Client: A phenylalanine on one of the target's strands lies at the heart of this site. What surrounds it?

Consultant: The target, a peptidase A2 domain-containing protein, offers a strand edge, a neighboring helix with another phenylalanine, and charged loops. All structures and outcomes here are computed predictions, untested by experiment.

Client: The target sequence is: MSSTLRLRRRRDTASSSKKFRIEMGKLLVKVRLEGRRFSVFEDALIDTGASFTVIPPAMADFLELEVNRDLPKAMLVTASGLIEAPVKTIEKLEVAGIEIEKVPAVIHKIPDPAPIKVLLGMNLIEKIKLIIDGKQESFRIEDPQ

The starting minibinder, 92 residues long, is: DNDPGIEIEATAKVEKEQSGKLLSIKINIEVKAVAEEDLLGRALRRIERIILRIAFKEARQAAKLIDAGEVERVAFNINVNVDIELKPSRSQ

In silico complex, binder last:
Amino acid sequence: MSSTLRLRRRRDTASSSKKFRIEMGKLLVKVRLEGRRFSVFEDALIDTGASFTVIPPAMADFLELEVNRDLPKAMLVTASGLIEAPVKTIEKLEVAGIEIEKVPAVIHKIPDPAPIKVLLGMNLIEKIKLIIDGKQESFRIEDPQ
Amino acid sequence: DNDPGIEIEATAKVEKEQSGKLLSIKINIEVKAVAEEDLLGRALRRIERIILRIAFKEARQAAKLIDAGEVERVAFNINVNVDIELKPSRSQ
Repeated sequence: MSSTLRLRRRRDTASSSKKFRIEMGKLLVKVRLEGRRFSVFEDALIDTGASFTVIPPAMADFLELEVNRDLPKAMLVTASGLIEAPVKTIEKLEVAGIEIEKVPAVIHKIPDPAPIKVLLGMNLIEKIKLIIDGKQESFRIEDPQ
Repeated sequence: DNDPGIEIEATAKVEKEQSGKLLSIKINIEVKAVAEEDLLGRALRRIERIILRIAFKEARQAAKLIDAGEVERVAFNINVNVDIELKPSRSQ
């Protein structure tokens, strides 16, 4: 977990790519989540194995998010079987300088190491260009045209 | 707090900067804990409650500034550093 260590970026410009290091086998980025009247910066894990972005209930409460009208609930596969979890709308999510509006998020605990508070699932990843270089232990996020 | 195998100390440093109608709040939370290995889950849940209490306290204060018209948007950057020392469990 790298919540105590943040890699600084020199410059962030619109439409430019950002390069990141893969840390301990994880694709970690900082995101900004915007709700009704507050926004928060959080450490996020890019998870191509997850269909939906996931945030914990406390974060949804903090941001005062509303139930997603198009998809109020979704099915989540857990160790104890298939469960139904609420879906709420993140008003804006910013990653690598790219803003994505009205992102559906499944509201569920993230029980693994406390430092990761957000999972970025394929519903978010499909809005960006993600380039992974395993040999260089790096990845890049670009705004697709 | 009635778990003698868990000791938690948390400190928070809050820095606020206003630029126009945007208020930026940085909260740096340092948590140091000592817990018996079999109580780690309980310790983590207590630590989470402490962190959330600090964060929601700041959110309530920020909401008052919005209600008063002093700010329009509030951005939070909450950094948490947790250092847990595990000690052997006392099996009974």

How do they meet?

Consultant: The binder's first helix rests against the target's Phe38 and Phe62, while its third strand pairs with the target's strand at Ser39 and Phe41. Each variant is compared with the template, the best design so far.

Client: Suppose I claim that N77P binds better than the template. Do you agree?

Consultant: I disagree; it is predicted to bind far worse. The binder's Asn77, on the third strand, lies against the target's Phe41, and with proline no reliable pose emerges. Proline restricts the backbone and lacks an amide hydrogen, so it probably disrupts the strand.

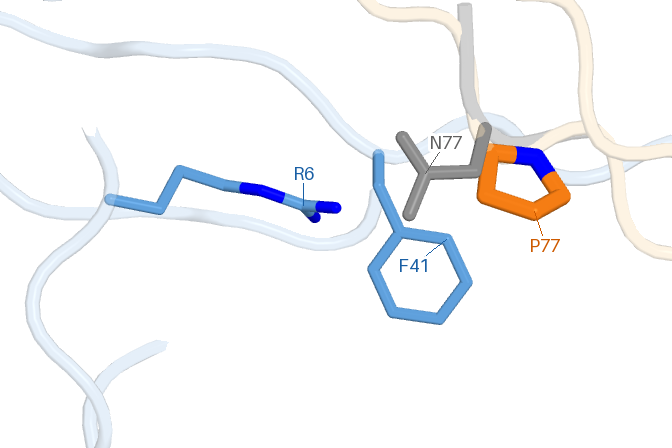
N77P overlaid on the earlier pose, with the old side chain gray, the new one orange, and the target's Arg6 and Phe41 blue. These views use one predicted model apiece and draw its polar contacts as dashes; the text goes by what most predictions agree on, which may be fewer bonds.

Client: Were the binder to carry V74L, how would it fare?

Consultant: Likely far worse. The binder's Val74, on the same strand, touches the target's Phe38 and forms a backbone hydrogen bond with Ser39. Leucine leaves the docking uncertain, perhaps because this position needs valine's compact, strand-favoring shape.

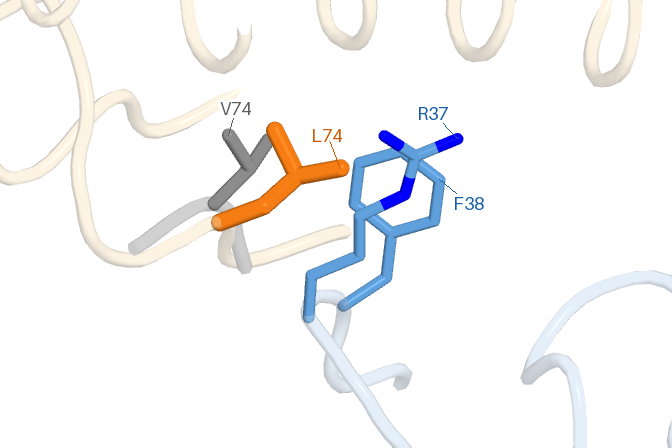
V74L overlaid on the earlier pose, beside the target's Arg37 and Phe38.

Client: After A59L, does binding go down?

Consultant: Yes, predicted binding drops sharply. The binder's helical Ala59 nestles against the target's Phe38 and Phe62, and leucine yields no dependable complex. Its branched side chain may fit poorly beside those rings.

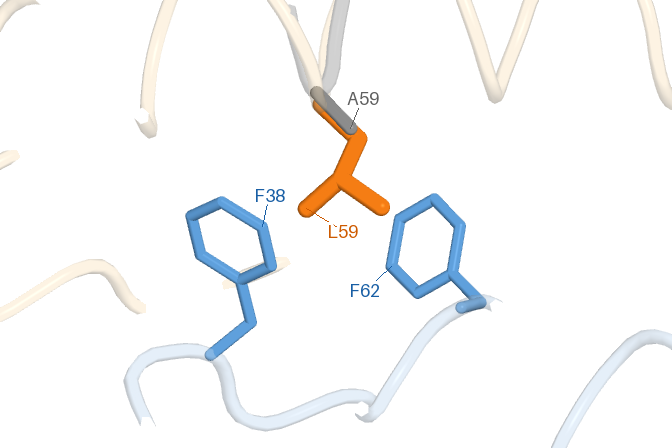
A59L overlaid on the earlier pose, beside the target's Phe38 and Phe62.

Client: True or false: F76K would favor binding.

Consultant: False; it is expected to disfavor binding strongly. The binder's Phe76 contacts the target's Phe38, Val40 and Phe62, while its backbone pairs with Ser39 and Phe41. Lysine gives no settled pose, plausibly because it trades a ring for a charge in hydrophobic surroundings.

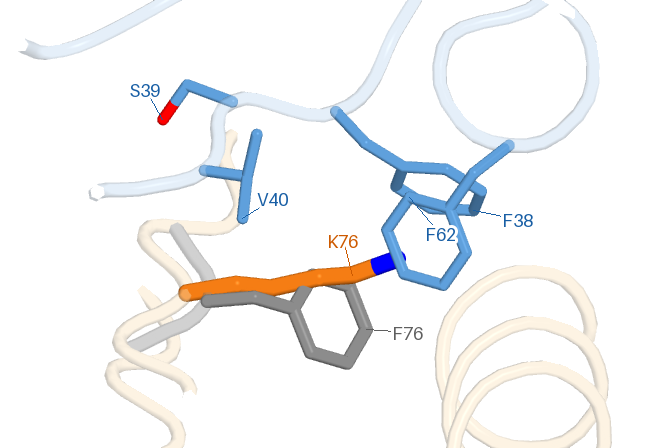
F76K overlaid on the earlier pose, among the target's Phe38, Ser39, Val40 and Phe62.

Client: With R73K, does the binder become less sticky?

Consultant: No, it is predicted to become stickier. On the binder's third strand, Arg73 only grazes the target's Arg37, whereas lysine forms a salt bridge with the target's Glu34. That pairing of opposite charges may explain the gain. R73K enters the template.

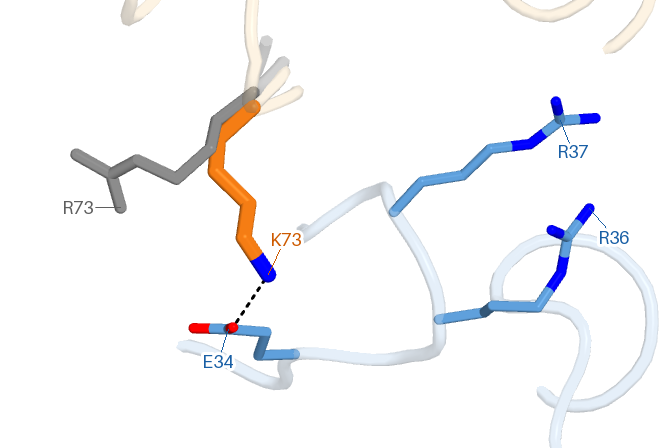
R73K near the target's Glu34, Arg36 and Arg37.

Client: Would you agree that A63R improves on this template?

Consultant: No, it is computed to bind worse. The binder's helical Ala63 just brushes the target's Arg37 and Phe38. Arginine gains a salt bridge with the target's Glu64 but presses against the like-charged Arg37. The pose shifts, bringing the binder's Ile66 onto Phe38. Repulsion and crowding may outweigh the new contacts.

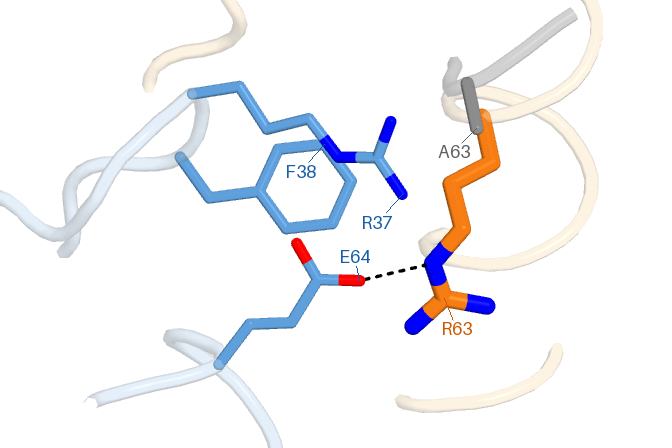
A63R near the target's Arg37, Phe38 and Glu64.

Client: How would a binder carrying I66R fare?

Consultant: Much worse, by prediction. Both side chains at this helix position touch the target's Arg37, but with arginine the binder loses Lys73's salt bridge to Glu34 and Val74's backbone hydrogen bond to Arg37. Another positive charge may unsettle this loop region.

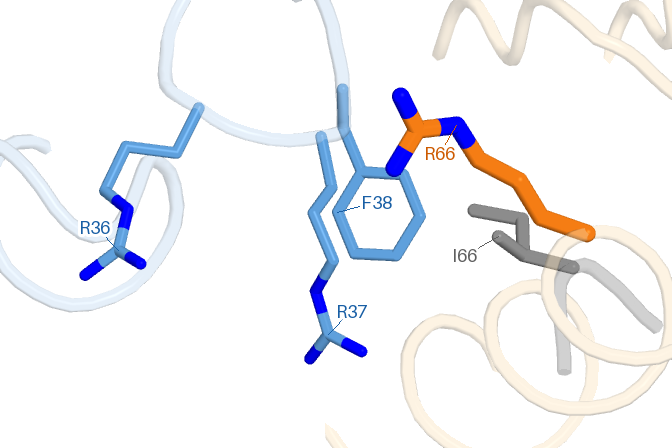
I66R beside the target's Arg36, Arg37 and Phe38.

Client: Does binding fall after V74W?

Consultant: Yes, steeply, in the prediction. The template's Val74 touches the target's Phe38 and pairs with the backbone of Arg37 and Ser39. Tryptophan produces no trustworthy pose, again suggesting limited room.

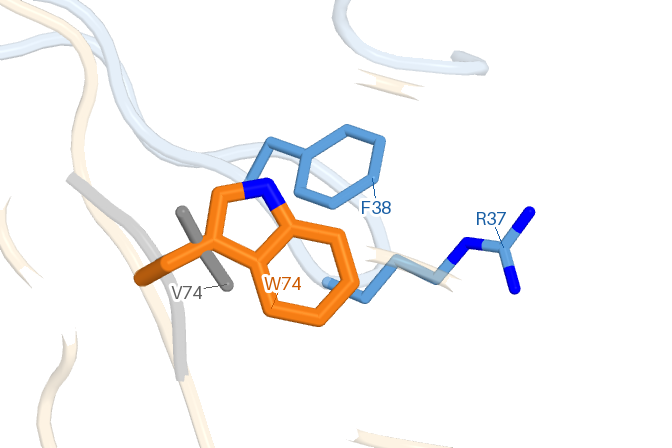
V74W overlaid on the earlier pose, beside the target's Arg37 and Phe38.

Client: True or false: F76H would help binding.

Consultant: False; modelled binding is far weaker. The binder's Phe76 lies against the target's Phe38 and Phe62, and histidine gives no clear docking. Though aromatic, it is probably too polar or small for this patch.

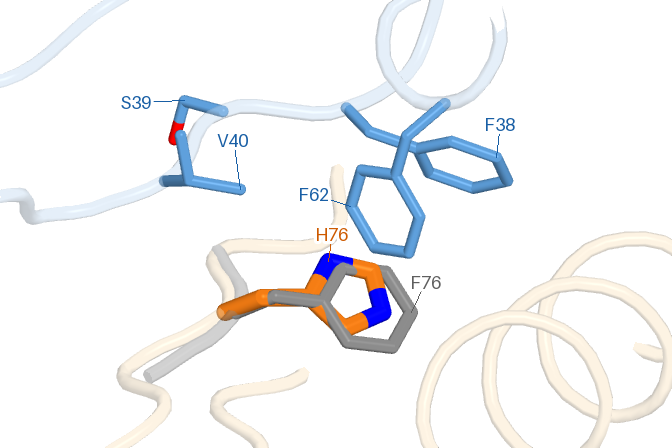
F76H among the target's Phe38, Ser39, Val40 and Phe62.

Client: Is the F76V variant less sticky?

Consultant: Yes, far less, as computed, again without a reliable pose. Valine is hydrophobic and suits strands, but probably cannot span the target's two rings. All three replacements suggest a need for both size and nonpolar character.

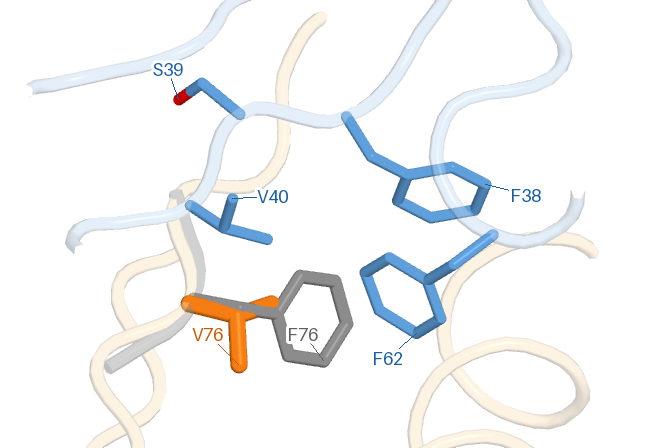
F76V among the target's Phe38, Ser39, Val40 and Phe62.

Client: Take the claim that F56L binds better. Agree or disagree?

Consultant: Disagree; it is predicted to be much worse. The binder's helical Phe56 covers the target's Asp61 and Phe62, while leucine reaches only Phe62. The broad ring seems to cover the target's helix better.

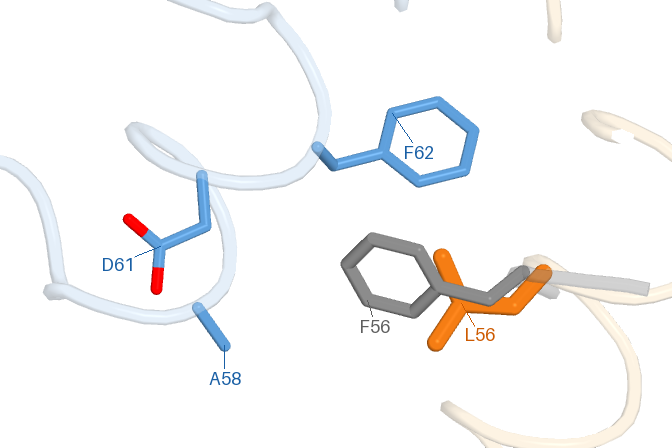
F56L against the target's Ala58, Asp61 and Phe62.

Client: If the binder had A63F, how would it compare?

Consultant: Likely far below the template. Where alanine scarcely meets the target's Arg37 and Phe38, phenylalanine leaves the complex ill-defined. Together with the arginine variant, this suggests bulk is unwelcome here.

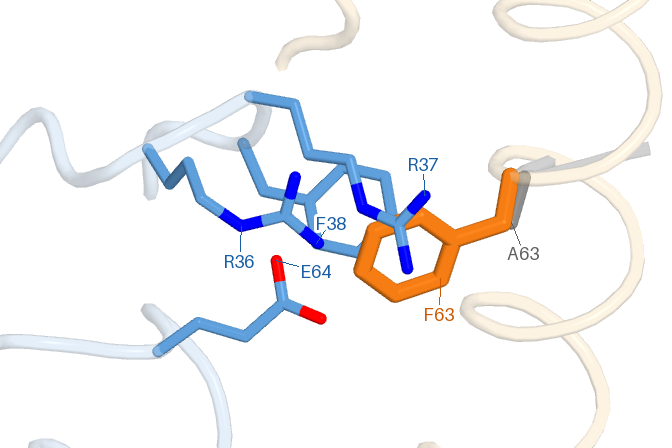
A63F overlaid on the earlier pose, near the target's Arg36, Arg37, Phe38 and Glu64.

Client: Does A59K bring binding down?

Consultant: No, predicted binding rises instead. Lysine keeps alanine's contacts with the target's Phe38 and Phe62, adds a salt bridge to Glu64, and hydrogen-bonds to the backbone of Asp61 and Phe62. Unlike leucine, its slender chain can apparently slip past the rings to polar partners. Elsewhere, the binder's Ile66 gains contact with Phe38, while Lys73 loses its bridge to Glu34. A59K joins R73K in the template.

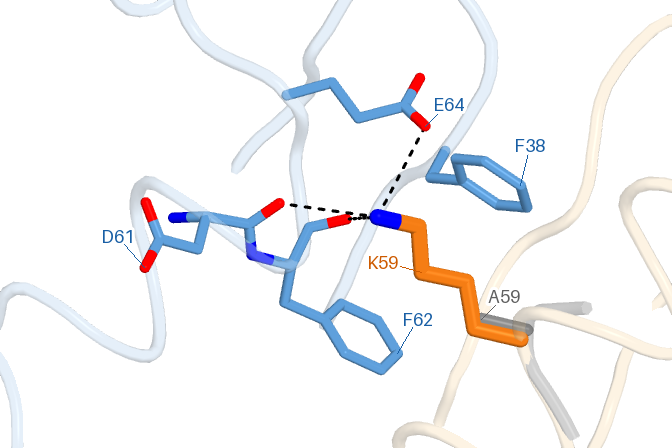
A59K near the target's Phe38, Asp61, Phe62 and Glu64.

Client: True or false: V74Y would favor binding.

Consultant: False; it is expected to weaken binding greatly. Tyrosine keeps valine's backbone bonds to the target's Arg37 and Ser39 and still touches Phe38, so the contacts don't explain the drop. Still, every larger residue tried here fares badly.

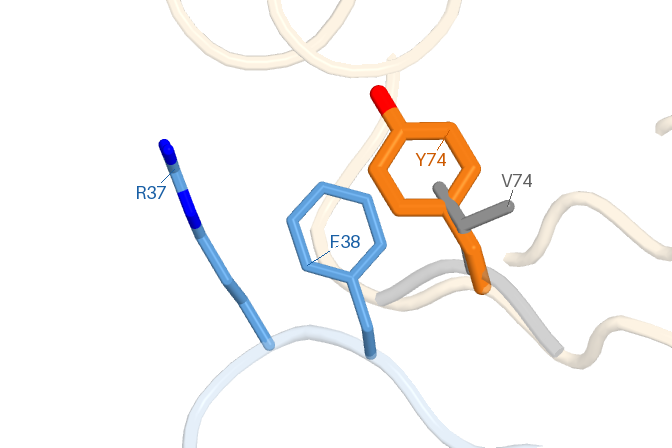
V74Y beside the target's Arg37 and Phe38.

Client: Does I66V make the binder less sticky?

Consultant: No, it is modelled as about equally sticky. Isoleucine rests on the target's Arg37 and Phe38, while the shorter valine only skims Arg37, so that packing seems dispensable. The template keeps isoleucine.

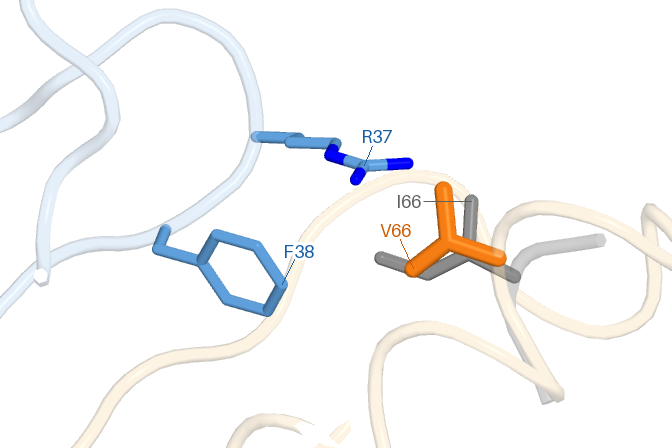
I66V beside the target's Arg37 and Phe38.

Client: Do you agree that E9D makes a better binder?

Consultant: No, the prediction is about level. On the binder's first strand, neither glutamate nor aspartate makes lasting contact with the target. The template stands.

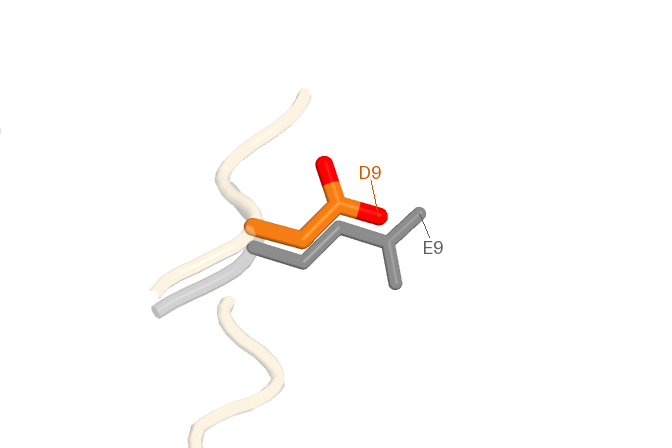
E9D, with no target residue close enough to be drawn.

Client: Which design is best overall?

Consultant: The one carrying A59K+R73K, predicted to bind far better than the start, with a confidently modelled interface: DNDPGIEIEATAKVEKEQSGKLLSIKINIEVKAVAEEDLLGRALRRIERIILRIAFKEKRQAAKLIDAGEVEKVAFNINVNVDIELKPSRSQ

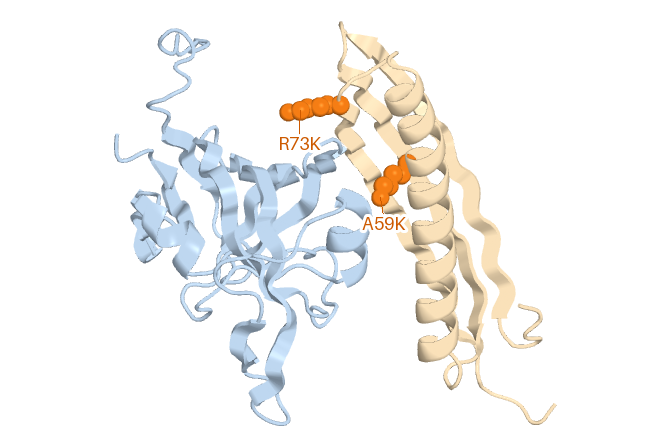
The final complex, with the target pale blue, the binder pale orange, and the side chains that differ from the start as orange spheres.

Client: What does this target want from a binder?

Consultant: The predictions favor hydrophobic cover for the target's Phe38 and Phe62, with phenylalanines at binder positions 56 and 76, and strand pairing along the target's Arg37, Ser39 and Phe41, with compact valine at binder position 74.

Around that core, they favor the binder's Lys59 reaching the target's Glu64, and lysine over arginine at binder position 73, although its salt bridge does not persist. The binder's Ala63 is best kept small, and position 66 accepts isoleucine or valine. Its Leu52, Ala55 and Asp67 also meet the target, at Ala58, Phe62 and Arg37 respectively, but are untested.

In the binder, the predictions argue against proline at 77, leucine at 56 or 59, bulk at 63 or 74, small or polar residues at 76, and arginine at 63 or 66, beside the target's Arg37.